Sequence changes in a nanobody against a DUF6891 domain-containing protein

The target was a DUF6891 domain-containing protein, with the sequence MNIKDKLNKAFRALRKAGYFAKQDFECCQSCGCAAVPDTHQHKYVFYHRQDRDYLRNTGKCYLAWDGNGEEIVKILRDAGIKVSWDGSDAKRIEVSD
The starting binder was a nanobody, numbered here sequentially along the chain rather than by an antibody scheme: QVQLVESGGGLVQPGGSLRLSCAASGSTIILFKMGWYRQAPGEQRESVASMNIRGRIYYADSVKGRFTISRDNAKNTVALQMNSLKPEDTAVYYCHAMYVDDDDQYRYWGQGTQVTVSS

A model of the two together, with the target as the first chain:
Amino acid sequence: MNIKDKLNKAFRALRKAGYFAKQDFECCQSCGCAAVPDTHQHKYVFYHRQDRDYLRNTGKCYLAWDGNGEEIVKILRDAGIKVSWDGSDAKRIEVSD
Amino acid sequence: QVQLVESGGGLVQPGGSLRLSCAASGSTIILFKMGWYRQAPGEQRESVASMNIRGRIYYADSVKGRFTISRDNAKNTVALQMNSLKPEDTAVYYCHAMYVDDDDQYRYWGQGTQVTVSS
């Protein structure tokens, strides 16, 4: 029902779709990107600890990603999440309640 | 702005080898994930190989054991050594660079170099 429960659902679905999908992953985006496993350098979704704090304080979270952005957004929306993304591969994907 | 220029493509017989090179300018590649993608006519672009800033390397299953990615930070280049080439490796090959900061993901693409494997 709340955004955290929806994100749990979405991240399980992302893993089923073959993504390295991790919540609360590392401290920042550069550390997270560096820590993605060899097998998934091309296909991942995560938010880090500072993003979790931002989500808690604001109701918004930005997801770092690689792979198929349209597929990722569909999975997020199917879990009931509001998604804002400009379609560009240069931007993180914003989710909110 | 980062610019990427590929070279080394061409026509080669099955079983042959090619070495692709990607020269980067506008920034050092030390803090970039560097990689190679390919796209055959009518197909979606697919990741072939990548190397992140900690040296973790990904290869697509279809190229494992045949292709080797390497980087030379001093020359600001990335290379893809392609051995035992097959007709199904025929594609346009693109150099890809990705840099992240706290907020955004910055991606850069080369213009592509054609690789054709044919008798």
Both the structures and the effects of the substitutions were computed, the latter from interface scores, and nothing was measured by experiment.

The first round made two substitutions in CDR3, Gln105→Asp and Arg107→Asn, and their predicted effect was much weaker binding than that of the starting design, which remained the running best. Gln105 had hydrogen-bonded to the backbone of the target's Trp65 and packed against its Arg92. Arg107 had formed a salt bridge with the target's Asp66 and hydrogen bonds to the backbone of Trp65 and Asp89. Neither replacement could be placed dependably in the model, so the new contacts are unknown. One probable factor is that asparagine carries no charge to pair with Asp66.

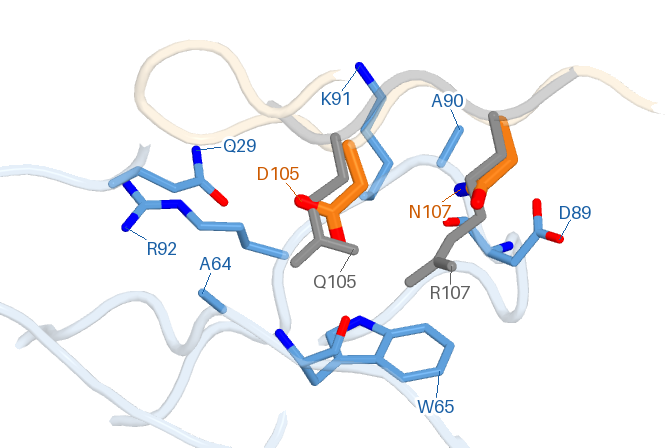
Gln105→Asp and Arg107→Asn, with the variant laid onto the earlier design's pose: old side chains in gray, new ones in orange, and target residues, including Trp65, Asp89 and Arg92, in blue. In every panel, a dashed line is a polar contact in that particular model; only those that persist from model to model count as bonds in the text.

The second round combined Phe32→Tyr in CDR1 with Arg56→Gly in CDR2. The sequence containing both was predicted to bind the target more tightly, and it became the running best. Residue 32 had no steady contact with the target before or after. Arg56 had packed against the target's Asp38 and paired with its charge; Gly56 gave that up, but its backbone hydrogen-bonded to the target's Gln41. The neighbouring Asn52 gained a side-chain hydrogen bond to Asp38 and a backbone one to Gln41, while losing its bond to the backbone of Ala34. Removing a bulky side chain may have allowed this exchange, though the two substitutions were not separated.

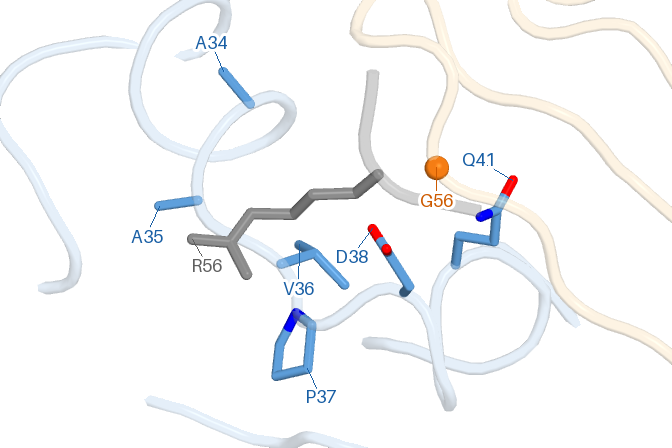
Arg56→Gly, near target residues Ala34, Asp38 and Gln41.

With Lys33→Leu in CDR1 and Arg107→Lys in CDR3, this binder was predicted to grip the target worse than the running best, which was kept. Lys33 had bonded to the backbone of Gln41 and formed a salt bridge with Asp66; Leu33 only packed against Gln41. Lys107 preserved the salt bridge with Asp66 and the hydrogen bonds to the backbone of Trp65 and Asp89, but no longer packed against Trp65 or Asp66. The loss of a positive charge at position 33 probably mattered, although the share of each substitution is unknown.

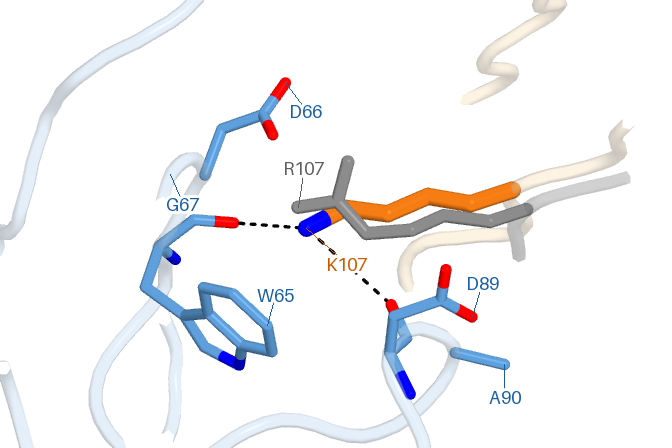
Arg107→Lys, near target residues Trp65, Asp66 and Asp89.

The next round paired Arg54→Tyr in CDR2 with Met98→Phe in CDR3. The short version: likely better binding, and both substitutions were carried forward. Arg54 had packed against the target's Ala34, bonded to its backbone and formed a salt bridge with Asp38. Tyr54 kept only the packing. Residue 98 made slight contact with Tyr44, Trp65 and Asp66 in either form. Elsewhere, Arg107 lost its contacts with Trp65, and the backbone of Asp101 its bond to Gln29. The listed contacts therefore do not explain the predicted gain.

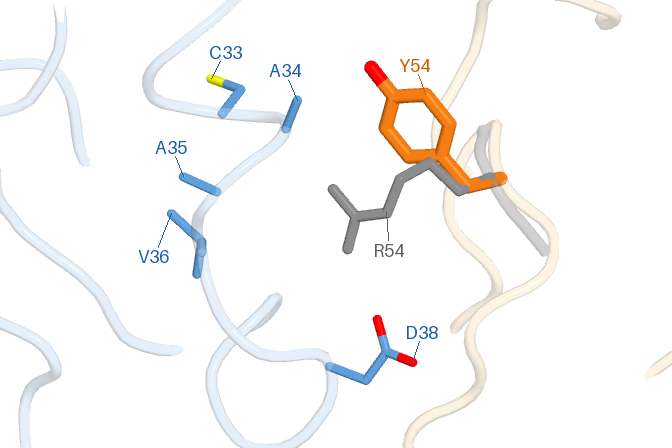
Arg54→Tyr, near target residues Ala34 and Asp38.

If Phe98→Ile and Arg107→Pro were made, both in CDR3, binding to the target would probably be severely compromised, and the running best stood. Ile98 lost even the slight contact that Phe98 had made. Pro107 still packed against the target's Asp89 and Ala90, but the salt bridge with Asp66 and the hydrogen bond to the backbone of Asp89 disappeared. Proline's uncharged side chain cannot replace either, which is a likely part of the cause.

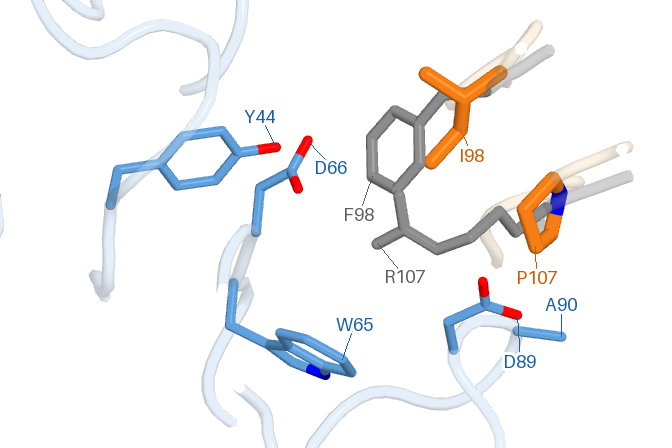
Arg107→Pro and Phe98→Ile, near target residues Tyr44, Trp65, Asp66 and Asp89.

The likely effect of Tyr58→Phe in CDR2 together with Val100→Tyr in CDR3 was binding neither stronger nor weaker, so neither was adopted. Phe58 packed against the target's Thr39, Gln41 and His42 as Tyr58 had, but lost the hydrogen bond to His42. Tyr100 retained the packing on Cys33 and added Ser30. The aromatic ring at position 58 may matter more than its hydroxyl, unless the change at position 100 made up for a loss.

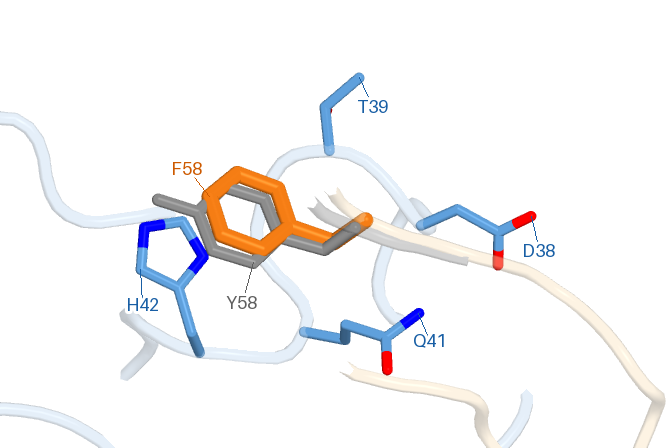
Tyr58→Phe, near target residues Thr39, Gln41 and His42.

The following round changed two CDR2 residues, Ser50→His and Tyr54→Ile. The sequence containing them was predicted to bind the target far more loosely, and it was set aside. Ser50 had hydrogen-bonded to the target's Gln41; His50 made only slight contact with His42. Ile54 kept little of the packing on Ala34. The backbone bonds from Asn52 and Gly56 to Gln41 were also lost. The larger histidine may have disturbed this stretch, but the tyrosine's loss could equally have contributed.

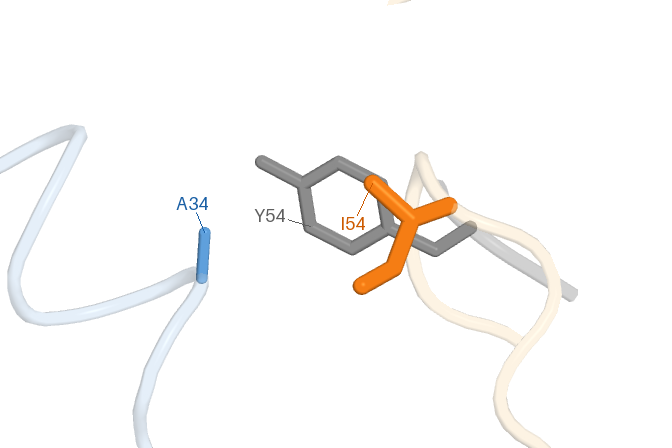
Tyr54→Ile, near target residue Ala34.

With Asn52→Arg and Ile53→Val, again in CDR2, this binder was predicted to grip the target much worse, and the running best was retained. Residue 53 had no steady contact in either form. Arg52 looked well connected, with a salt bridge to the target's Asp38, hydrogen bonds to the backbone of Cys33 and Val36, and packing on Gln41. However, the backbone bond from position 52 to Gln41 was lost, as was the packing of Tyr54 on Ala34. The size of arginine may have cost more than its charge returned.

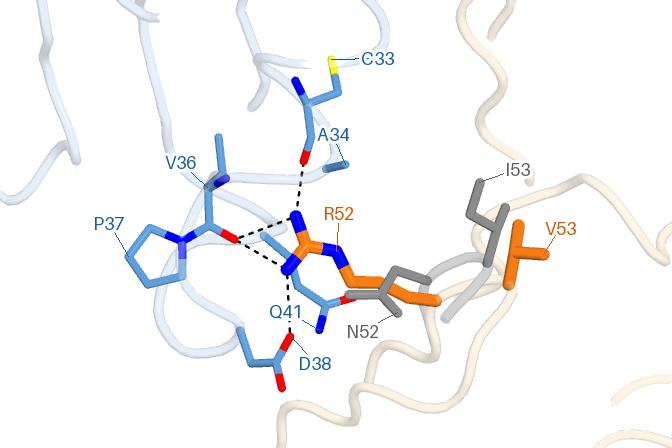
Asn52→Arg and Ile53→Val, near target residues Cys33, Val36, Asp38 and Gln41.

Ile53→Phe and Gly56→Arg came next, both in CDR2. The short version: likely much worse binding, with no change to the running best. Phe53 had no steady contact, like the isoleucine before it. Arg56 regained the packing and salt bridge with the target's Asp38 and kept the backbone bond to Gln41. In return, Asn52 lost its bonds to Asp38 and Gln41, and Tyr58 its bond to His42. The bulk of arginine at position 56 may have been unfavourable despite its charge.

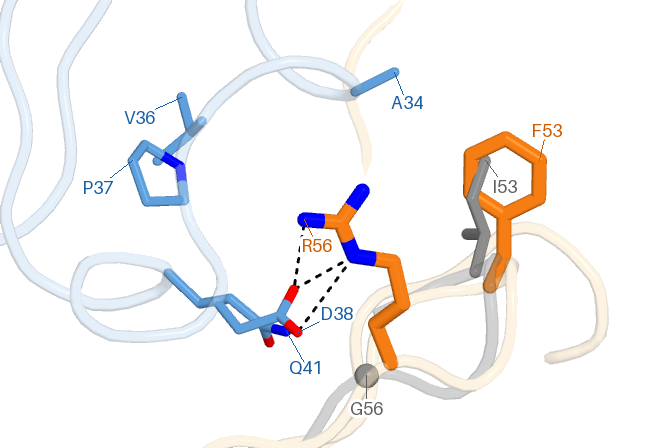
Gly56→Arg and Ile53→Phe, near target residues Asp38 and Gln41.

If Ser50→Tyr in CDR2 and Val100→Leu in CDR3 were made, binding would probably be severely compromised, and the running best remained. Ser50 had hydrogen-bonded to the target's Gln41, and Val100 had packed against Cys33. The model gave no reliable position for either replacement. Tyrosine is much larger than serine and may not have been accommodated at position 50, but this remains an inference.

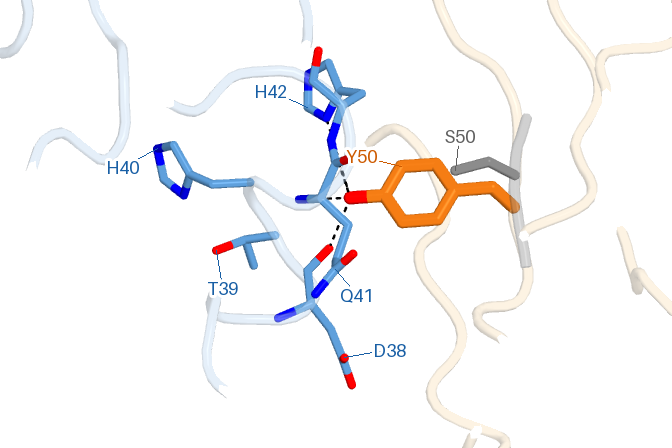
Ser50→Tyr, near target residues Thr39, Gln41 and His42.

The predicted effect of Asp101→Gly and Asp104→Tyr, both in CDR3, was weaker binding, and neither was kept. Residue 101 made slight contact with the target's Gln29 before and after. Tyr104 kept its backbone bond to Gln29 but lost the packing on Lys91 and the side-chain bond to the backbone of Arg92. Giving up an acidic side chain beside two basic target residues was probably unhelpful.

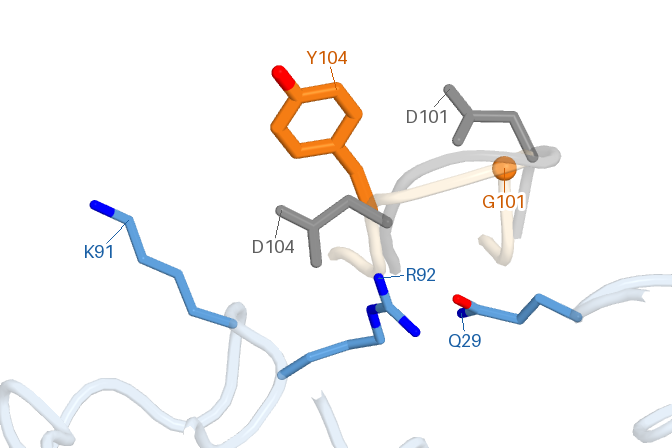
Asp104→Tyr and Asp101→Gly, near target residues Gln29, Lys91 and Arg92.

Another round tried Asp104→Tyr again, this time with Asp103→Tyr. The sequence containing both was predicted to bind the target more loosely than the running best, which was unchanged. Tyr103 preserved the backbone hydrogen bond to the target's Arg92. Tyr104 again lost the contacts of the aspartate side chain with Lys91 and Arg92. The same loss of negative charge may have been at work, now at two positions.

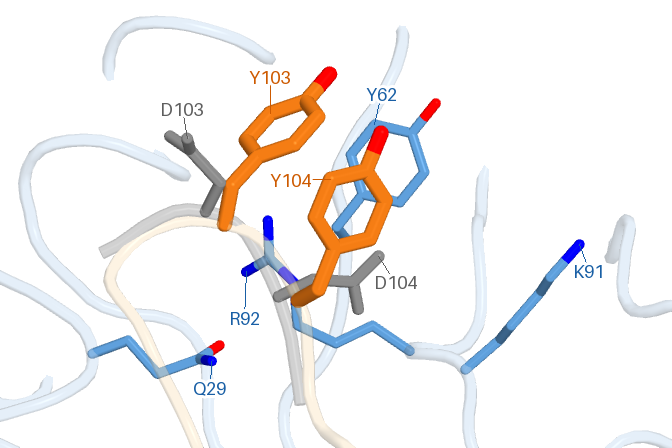
Asp104→Tyr and Asp103→Tyr, near target residues Gln29, Lys91 and Arg92.

With Asn52→Glu in CDR2 and Asp103→Glu in CDR3, this binder was predicted to grip the target much worse, and the running best was kept. Glu103 retained the backbone bond to Arg92. Glu52 packed against the target's Gln41 but lost the hydrogen bonds to Asp38 and Gln41. A negative side chain near Asp38 would be expected to meet repulsion, a plausible part of the result.

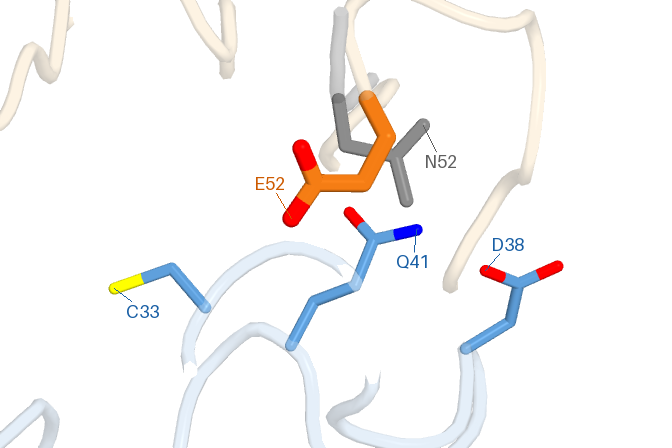
Asn52→Glu, near target residues Cys33, Asp38 and Gln41.

Lys33→Leu and Asn52→Arg were then combined. The short version: likely much worse binding, so neither was carried forward. Leu33 again packed on the target's Gln41 without the salt bridge to Asp66 or the bond to the backbone of Gln41. Arg52 again gained the salt bridge with Asp38 and the bonds to the backbone of Cys33 and Val36. These apparently did not compensate, and the missing charge at position 33 may be one reason.

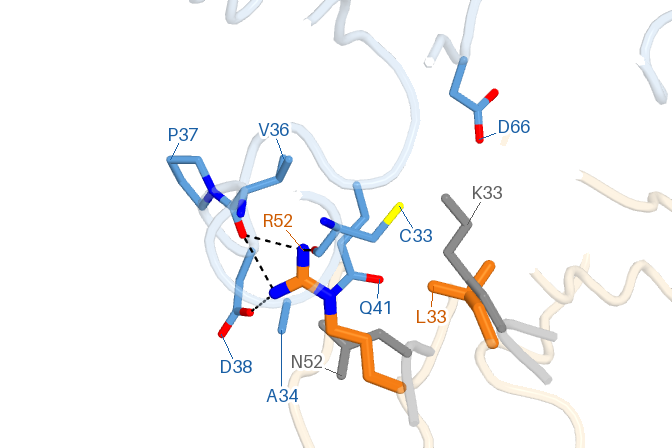
Asn52→Arg and Lys33→Leu, near target residues Cys33, Asp38, Gln41 and Asp66.

If Lys33→Ser in CDR1 and Tyr58→His in CDR2 were made, binding would probably be severely compromised, and the running best stood. Lys33 had contacted the target's Gln41 and Asp66, and Tyr58 had covered Thr39, Gln41 and His42. Neither new side chain could be placed with confidence. Serine is short and uncharged, so the pairing with Asp66 was presumably lost.

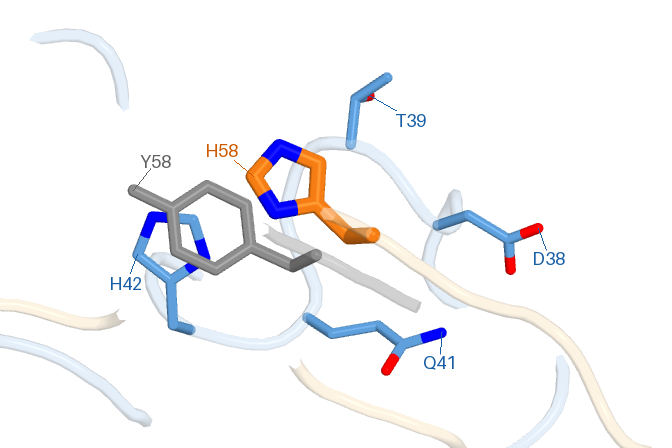
Tyr58→His, near target residues Thr39, Gln41 and His42.

The predicted effect of Phe98→Met and Asp102→Gly, both in CDR3, was weaker binding, and the running best was retained. The first restored the starting residue, which made the same slight contact with Tyr44, Trp65 and Asp66 as phenylalanine. Gly102 lacked the side chain that had hydrogen-bonded to the target's Ser30. Asp104 also lost its contacts with Gln29, Lys91 and Arg92. The missing polar side chain at position 102 may have contributed.

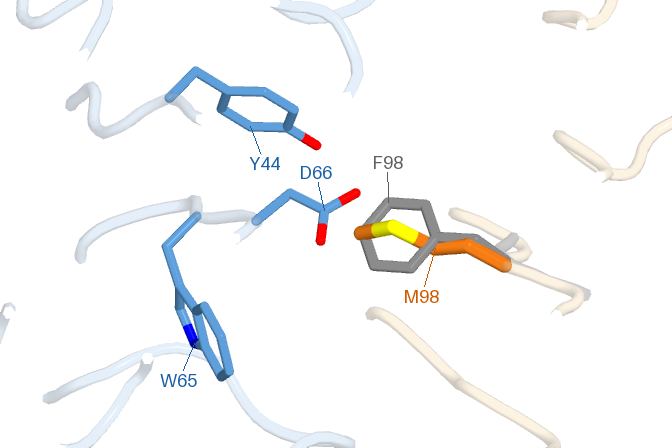
Phe98→Met, near target residues Tyr44, Trp65 and Asp66.

A further round introduced Ser50→Gln in CDR2 and Arg107→Tyr in CDR3. The sequence containing them was predicted to bind the target more loosely, and neither was adopted. Gln50 packed against the target's Gln41 and His42 but lost the hydrogen bond to Gln41. Tyr107 hydrogen-bonded to Asp66 and to the backbone of Trp65, and packed against Asp66 and Asp89. It could not, however, supply the positive charge that had paired with Asp66, which probably counted against it.

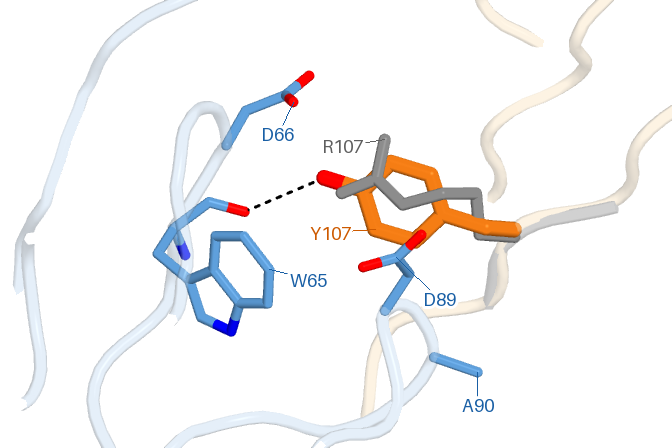
Arg107→Tyr, near target residues Trp65, Asp66 and Asp89.

The overall best was therefore the starting design with Phe32→Tyr, Arg56→Gly, Arg54→Tyr and Met98→Phe. It was predicted to bind far better than the start, with moderate confidence in the modelled interface. Its sequence was QVQLVESGGGLVQPGGSLRLSCAASGSTIILYKMGWYRQAPGEQRESVASMNIYGGIYYADSVKGRFTISRDNAKNTVALQMNSLKPEDTAVYYCHAFYVDDDDQYRYWGQGTQVTVSS

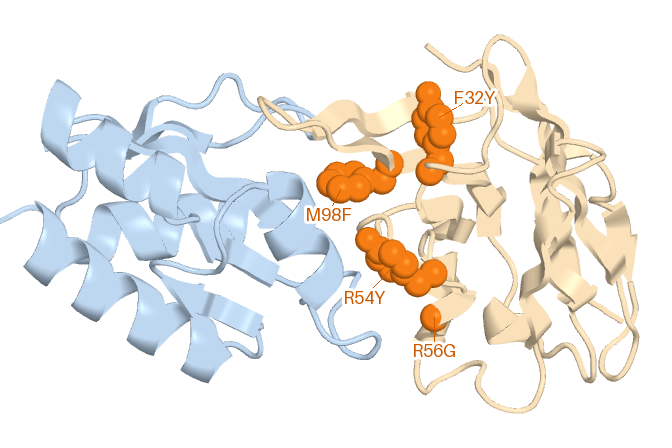
The whole final complex, with the target in pale blue, the binder in pale orange and the side chains that differ from the start as orange spheres.

Taken together, the predictions favor a binder that places positive charge against the target's Asp66. Arg107 and Lys33 both did this, and every replacement tried at either position ranked lower, including lysine at 107, though always alongside a second substitution. Elsewhere in CDR3, they favor an acidic residue at position 104, near the target's Lys91 and Arg92; tyrosine there ranked lower in both of its pairings.

In CDR2, the predictions favor small or modest side chains near the target's loop from Asp38 to His42: serine at 50, asparagine at 52 and glycine at 56. Larger residues at 50, and either arginine or glutamate at 52, accompanied losses. At 56, replacing arginine with glycine was part of a predicted gain and restoring it part of a large predicted loss, even though arginine paired with Asp38. An additional salt bridge is thus a poor guide by itself here. An aromatic residue is favored at 58, where phenylalanine appeared tolerable, and tyrosine at 54, against Ala34.

Other positions are less certain. Phenylalanine at 98 was part of a favorable pair, and both replacements fell in unfavorable ones, but its contact was slight. Position 100 accepted tyrosine without a predicted change in binding, while leucine there was tried only beside a bulky residue at 50. Because the substitutions were always made in pairs, each of these preferences should be tested singly before it is relied on.